# Shaping a nanobody against the sulfur carrier protein ThiS

The starting design is a nanobody of 117 residues that has no well-defined position on its target in the predicted complex. The target is the sulfur carrier protein ThiS from Chlorobiaceae. Every structure here is predicted, and every judgment about binding is inferred from those structures rather than measured.

Target sequence: MSTIHITLNGQKRELPSGSSVADLLKLESADSLKVAVVVNEQIVRPDDRASHLLQKSDQVEILVFAGGG

Starting nanobody: QLQLVESGGGLVQAGGSLRLSCTASGSTDVMGWFRQGPGKEREFVAYINTRGGYIYYADSVKGRFTISRDNAKNTLYLQMNSLKSEDTAVYYCAAIIRRDDDEYWVWGKGTRVTVSS

Structure prediction before any mutation:
């Protein structure tokens, strides 16, 4: 099987193996939102998202900031 | 510096309810609750953004816990209903703030919740 399971905002999610944080944001339709992304309690800054590969059992939070700015 | 102070923890019987509060010393963008049970890693419980348009709950608490905030008071709430022994943990208020193109966590010191049968 070429997929992995992660926890996203406290819920299990299945992703293709080799998915990056940037890929996850696109899959969740969050790539155009102002967000903070946290993997295993570490903030993943925007410049690092395309190169940060997710691993099975990663705990991920996508935290949307308030819009309007 | 931004400070977060939790309150409302205590001892409660299974099936009971408890309301946690977290007062921030200033404005925040995103706030949430995490918890750490005995011998466990800290885990996500719930978060809410500034305007309340984005609210998420961990599967383990969905339907039982309600997160809300009062932006005029800089206060975050967690209403915990139908409590179970597995909800026993130290509950931490947390915020991510942006400052000078940086993003970082601010954590409270935690408030202990014990659920007895």
């Amino acid at each position: 099987m070429s997929t992995i399971h992660i926890t996203l905002n406290g819920q299990k999610r299945e992703l293709p193996s080799g998915s990056s944080v940037a890929d996850l944001l696109k899959l969740e339709s969050a790539d155009s939102l102002k967000v903070a992304v946290v993997v295993n309690e570490q903030i993943v800054r925007p410049d690092d998202r395309a190169s940060h590969l997710l691993q099975k059992s990663d705990q991920v939070e996508i935290l949307v900031f308030a819009g309007g700015g | 510096q931004l400070q977060l102070v939790e309150s409302g923890g205590g001892l409660v019987q299974a099936g009971g309810s408890l309301r946690l509060s977290c007062t921030a010393s200033g404005s925040t963008d995103v706030m949430g609750w995490f918890r750490q049970g005995p011998g466990k890693e800290r885990e996500f419980v719930a978060y809410i953004n500034t305007r309340g348009g984005y609210i998420y709950y961990a599967d383990s608490v969905k339907g039982r816990f309600t997160i809300s905030r009062d932006n005029a008071k800089n206060t975050l709430y967690l209403q915990m209903n139908s409590l179970k022994s597995e909800d026993t943990a130290v509950y931490y208020c947390a915020a991510i703030i942006r400052r000078d193109d940086d993003e970082y966590w601010v954590w409270g010191k935690g408030t202990r919740v014990t659920v007895s049968s």

Residues are numbered sequentially along each chain, not by an antibody scheme. CDR1, CDR2 and CDR3 are the nanobody's variable loops. Each design is compared with the current lead, initially the starting design.

## 1. Tyr47 to Phe

Mutating the binder's Tyr47 to Phe, at the edge of CDR2, is disfavored by the calculation. The aromatic ring stays, but the hydroxyl and its capacity for hydrogen bonding go. Neither version docks reliably, so no particular lost bond can be blamed.

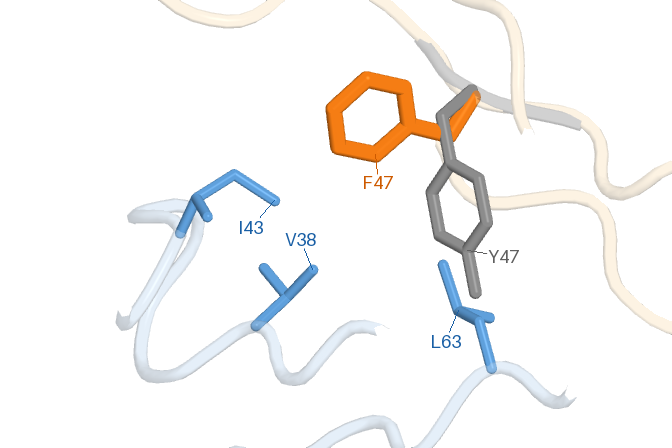
Tyr47 to Phe, with the old binder laid onto the new pose, the old side chain gray, the new one orange, and target Val38, Ile43 and Leu63 blue. Throughout, dashed lines are the polar contacts of just the one model drawn; the discussion ignores those that don't recur across predictions.

## 2. Tyr56 to Ser

Tyr56 to Ser, on the strand after CDR2, underperforms in silico. A broad aromatic side chain becomes a small polar one. The nanobody's placement is uncertain before and after, leaving no contacts to explain the result.

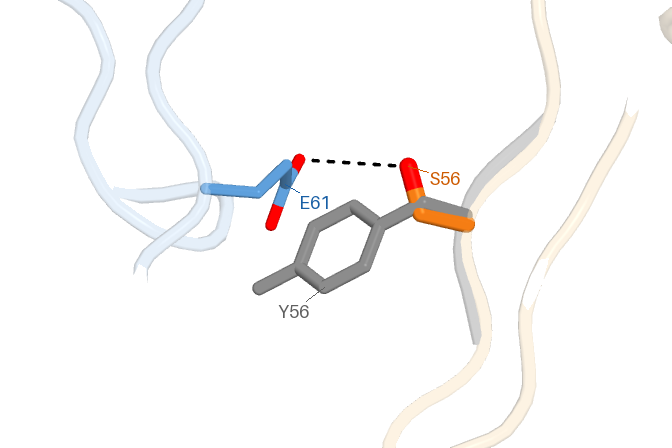
Tyr56 to Ser near target Glu61, with the old binder overlaid on the new pose.

## 3. Asp29 to Phe

The calculation disfavors Asp29 to Phe in CDR1. Trading a negative charge for a hydrophobic ring can pay when the ring has somewhere to bury itself, but no dependable interface emerges here.

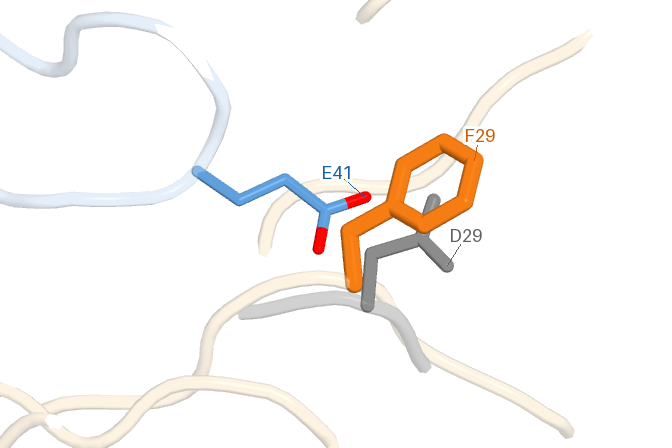
Asp29 to Phe near target Glu41, with the old binder superimposed on the new pose.

## 4. Val30 to Tyr

With Val30 to Tyr, also in CDR1, the design underperforms the current lead in silico. Tyrosine offers more packing surface and a hydroxyl, yet the binder's position remains unresolved.

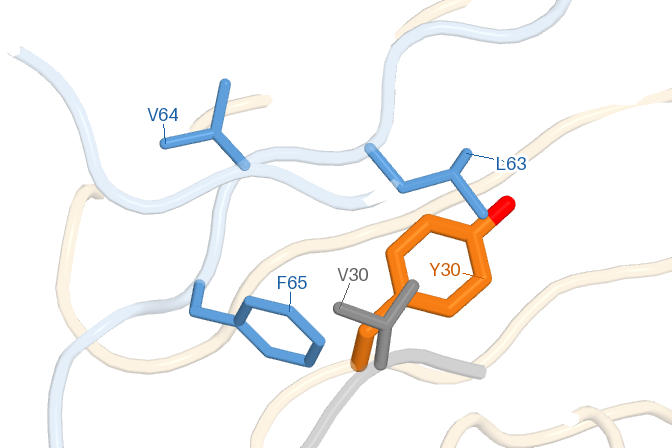
Val30 to Tyr beside target Leu63, Val64 and Phe65.

## 5. Val30 to Ala

Val30 to Ala, which trims the same side chain to a methyl group, is also disfavored. Since valine beats both a larger and a smaller replacement, its size or branched shape may suit this position, although there are no trustworthy contacts to confirm it.

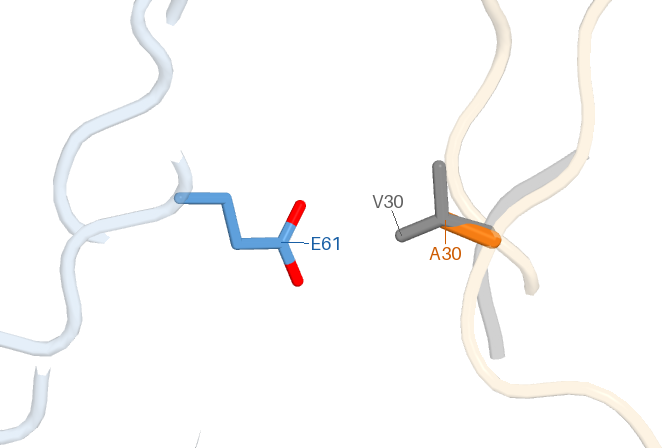
Val30 to Ala near target Glu61, with the old binder laid onto the new pose.

## 6. Glu103 to Trp

In CDR3, Glu103 to Trp underperforms in silico. A flexible acid gives way to a bulky indole ring. Neither design settles on the target, so the cause is unclear.

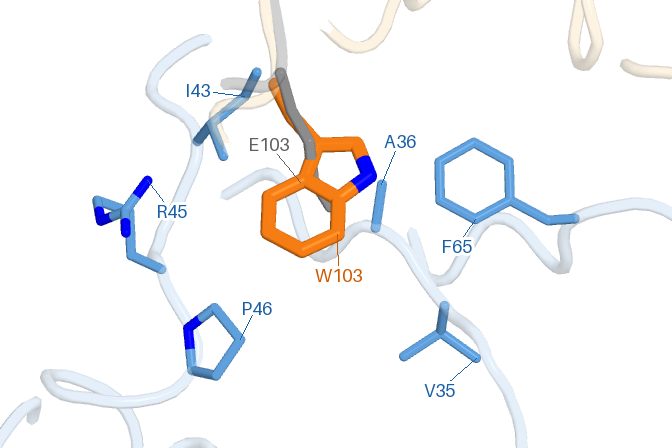
Glu103 to Trp among target Val35, Ala36, Ile43, Arg45, Pro46 and Phe65.

## 7. Asp101 to Ala

Asp101 to Ala is disfavored by the calculation. It removes a charge from an acidic stretch of CDR3, which could alter the loop's shape or electrostatics. Both complexes are too uncertain to test that idea.

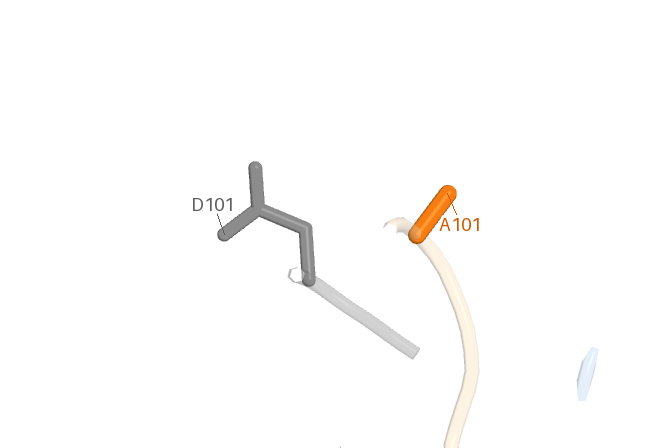
Asp101 to Ala, with the old binder overlaid on the new pose and no target residue close enough to draw.

## 8. Tyr54 to Glu

Changing Tyr54 to Glu in CDR2 gives a design that underperforms in silico. A carboxylate is costlier to bury than an aromatic ring, but without a credible docking for either version, that explanation is speculative.

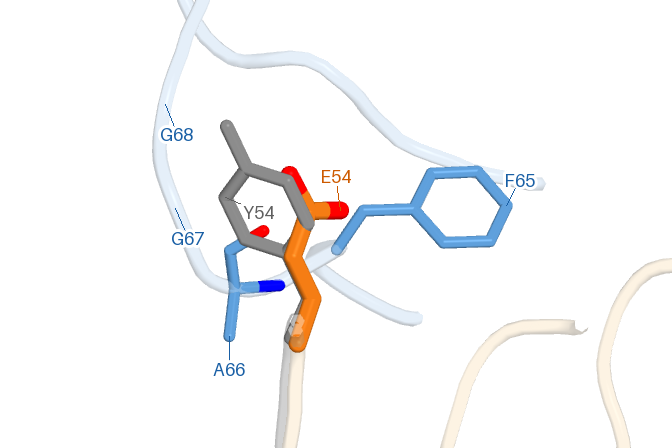
Tyr54 to Glu near target Phe65, Ala66, Gly67 and Gly68, with the old binder superimposed on the new pose.

## 9. Tyr104 to Asp

The calculation disfavors Tyr104 to Asp. CDR3 loses a ring and gains another acid, and the complex stays too poorly defined to show which matters. The starting design remains the current lead.

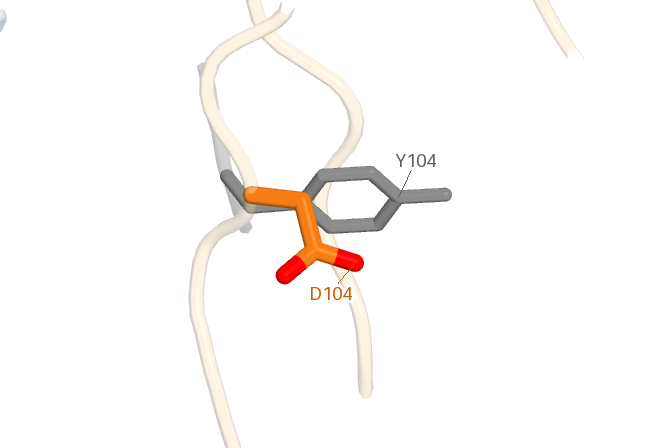
Tyr104 to Asp, with the old binder laid onto the new pose and no target residue within drawing range.

## 10. Trp105 to Leu

Trp105 to Leu, near the end of CDR3, outperforms the current lead in silico by a wide margin. With tryptophan the nanobody has no reliable placement. With leucine it docks, and Leu105 rests against the target's loop residues Glu41 and Ile43.

Leucine's branched hydrocarbon suits both isoleucine and the nonpolar stem of glutamate. A plausible inference is that the rigid indole is too large here, while leucine lets the surrounding surfaces meet. The mutation is carried forward.

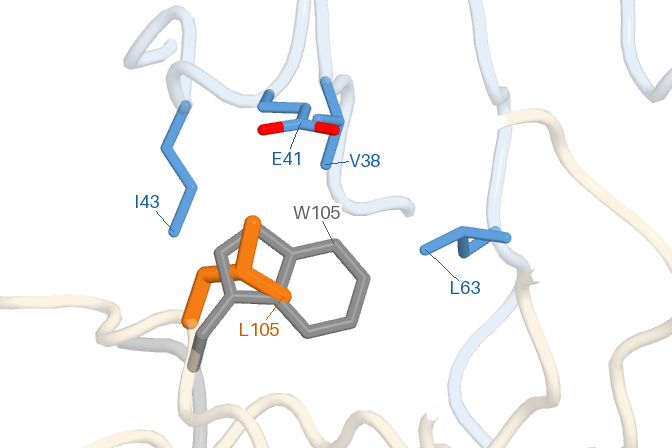
Trp105 to Leu with target Val38, Glu41, Ile43 and Leu63.

## 11. Arg51 to Asn

Arg51 to Asn in CDR2 is favored by the calculation. Arginine lies against the target's Ala66, whereas asparagine only grazes it. Elsewhere, the binder's Glu103 gains packing against target Phe65.

Alanine offers no countercharge to arginine, so a shorter, neutral side chain may be easier to accommodate. The benefit could also come from the adjustment in CDR3. Asn51 joins Leu105 in the current lead.

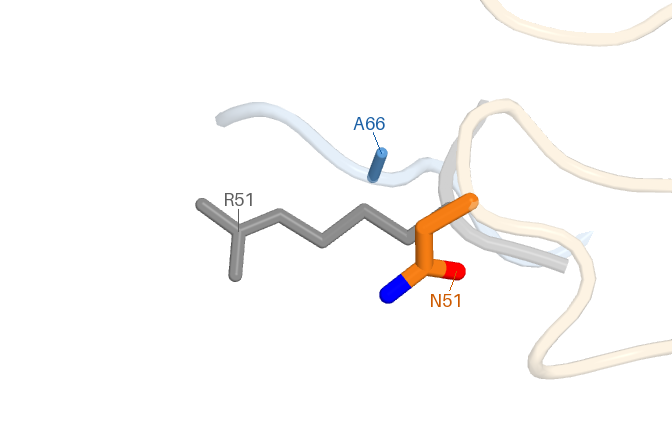
Arg51 to Asn beside target Ala66.

## 12. Tyr56 to Ser

Made alongside Leu105 and Asn51, Tyr56 to Ser outperforms the current lead in silico. Tyrosine packs against the target's Asn9, and serine keeps that contact while adding a hydrogen bond. Backbone hydrogen bonds also appear between binder Tyr57 and target Gln11, and between binder Asp101 and target Arg45. The binder's Ile96 loses its contact with target Leu63.

A small hydroxyl side chain may allow a closer approach to this polar target loop. The same mutation is disfavored in design 2, which suggests that its value depends on the rest of the interface being in place. Ser56 is kept.

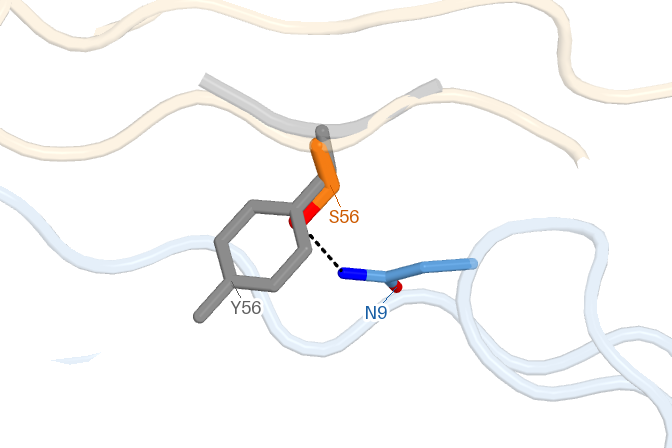
Tyr56 to Ser beside target Asn9.

## 13. Asp102 to Glu

Asp102 to Glu in CDR3 is neither favored nor disfavored. Both acids form a salt bridge with the target's Arg45. The flexible arginine can probably accommodate the extra methylene, so charge appears to matter more than reach. The current lead retains Asp102.

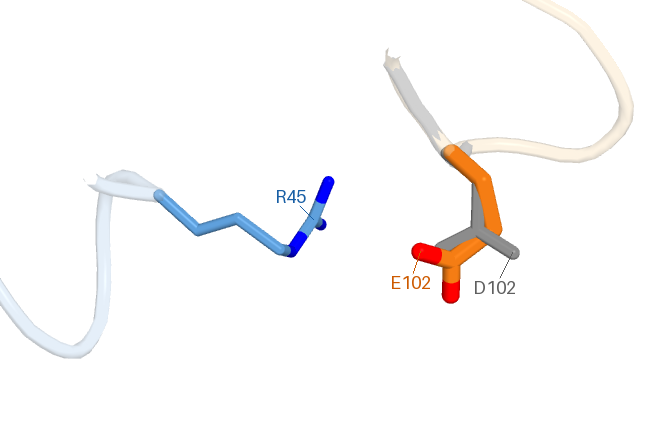
Asp102 to Glu beside target Arg45.

## 14. Glu103 to Phe

The design carrying Glu103 to Phe performs about as well as the current lead in silico. Glutamate at this stage packs against target Ile43, while phenylalanine also reaches Ala36 and Phe65. However, the binder's Ser56 loses both its hydrogen bond and its packing with target Asn9.

The ring suits this hydrophobic patch, but the local gain may be offset by the loss elsewhere. Glu103 stays.

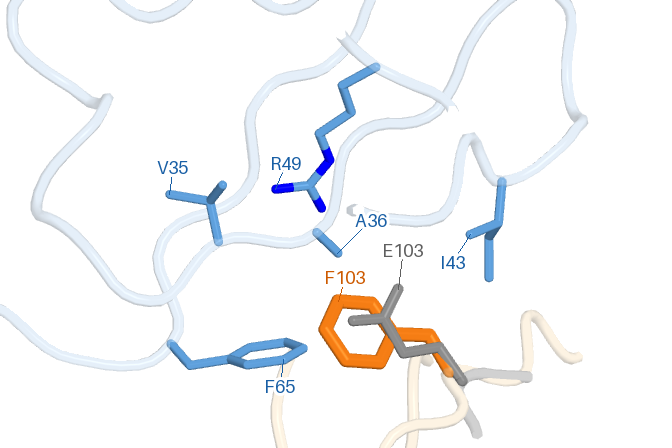
Glu103 to Phe among target Val35, Ala36, Ile43, Arg49 and Phe65.

## 15. Arg98 to Leu

Arg98 to Leu in CDR3 leaves the calculated ranking essentially unchanged. Arginine leans on the target's Phe65 and brings its positive charge near target Lys34. Leucine preserves the packing and removes the like-charge pairing.

That repulsion may cost little, perhaps because both long side chains can turn toward water. The mutation is not adopted.

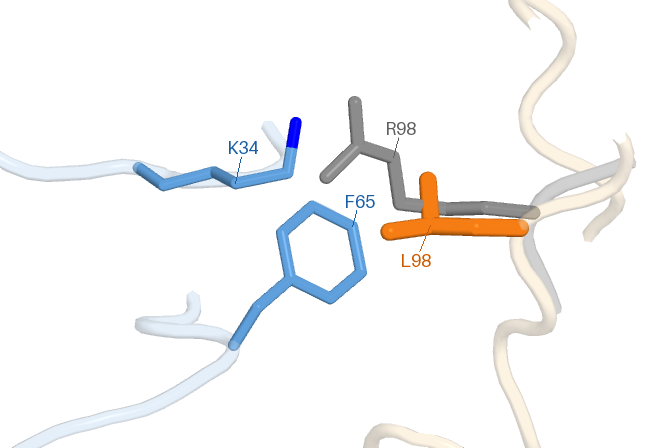
Arg98 to Leu with target Lys34 and Phe65.

## 16. Asn49 to Leu

Asn49 to Leu in CDR2 is strongly disfavored by the calculation. Asparagine only brushes the target's Val64, Phe65 and Ala66, yet with leucine the nanobody no longer docks reliably.

Such light contacts do not explain so large an effect. The small amide may support the shape of CDR2, or leucine may crowd the approaching target. Asn49 is retained.

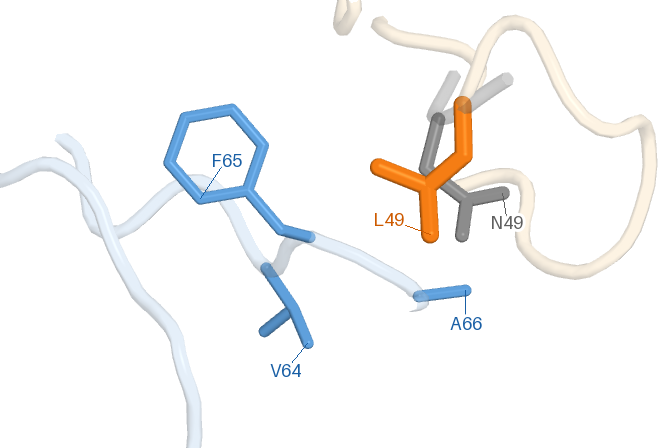
Asn49 to Leu near target Val64, Phe65 and Ala66.

## What ThiS wants from a binder

The best design overall is design 12, which combines Trp105 to Leu, Arg51 to Asn and Tyr56 to Ser. It far outperforms the start in silico, and its interface is predicted with confidence.

Final nanobody: QLQLVESGGGLVQAGGSLRLSCTASGSTDVMGWFRQGPGKEREFVAYINTNGGYISYADSVKGRFTISRDNAKNTLYLQMNSLKSEDTAVYYCAAIIRRDDDEYLVWGKGTRVTVSS

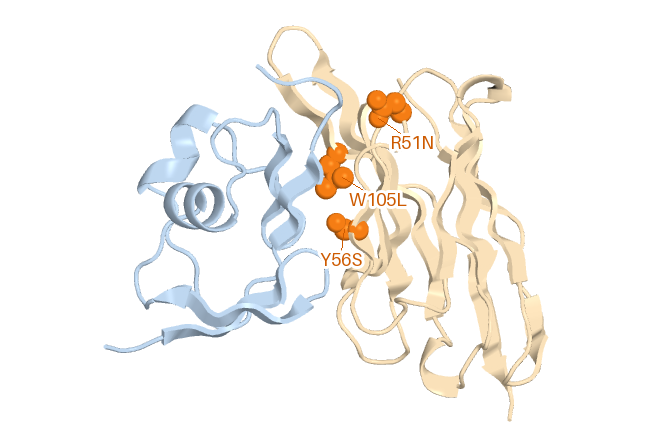
The whole final complex, with the target pale blue, the binder pale orange and the side chains that differ from the start as orange spheres.

The predictions favor covering the target's hydrophobic Ala36, Leu63, Val64 and Phe65. The binder's Val30, Tyr47, Tyr54 and Ile96 supply aliphatic and aromatic packing, and Asp29 and Arg98 also lie against Phe65. Tyr47 hydrogen-bonds to the backbone of target Val64, something a phenylalanine side chain cannot do. Against target Glu41 and Ile43, a medium-sized aliphatic residue at binder position 105 brings the largest predicted gain.

Polar contacts surround this packing. Once the binder is docked, the predictions prefer neutral Asn at 51 and small Ser at 56, where binder residues 56 to 59 meet the target loop from Asn9 to Gln11. Either acid at binder position 102 pairs with target Arg45. The framework contributes too: Arg42 forms a salt bridge with target Glu41, while Phe34 and Phe44 contact target Glu61.

The predictions argue most strongly against tryptophan at binder position 105 and leucine at 49. Replacing Val30 with Tyr or Ala, or Tyr54 with Glu, is also disfavored, though only tested in the undocked starting design. Extra hydrophobicity at 98 or 103 brings no computed advantage, so a new contact is best judged together with what happens across the rest of the interface.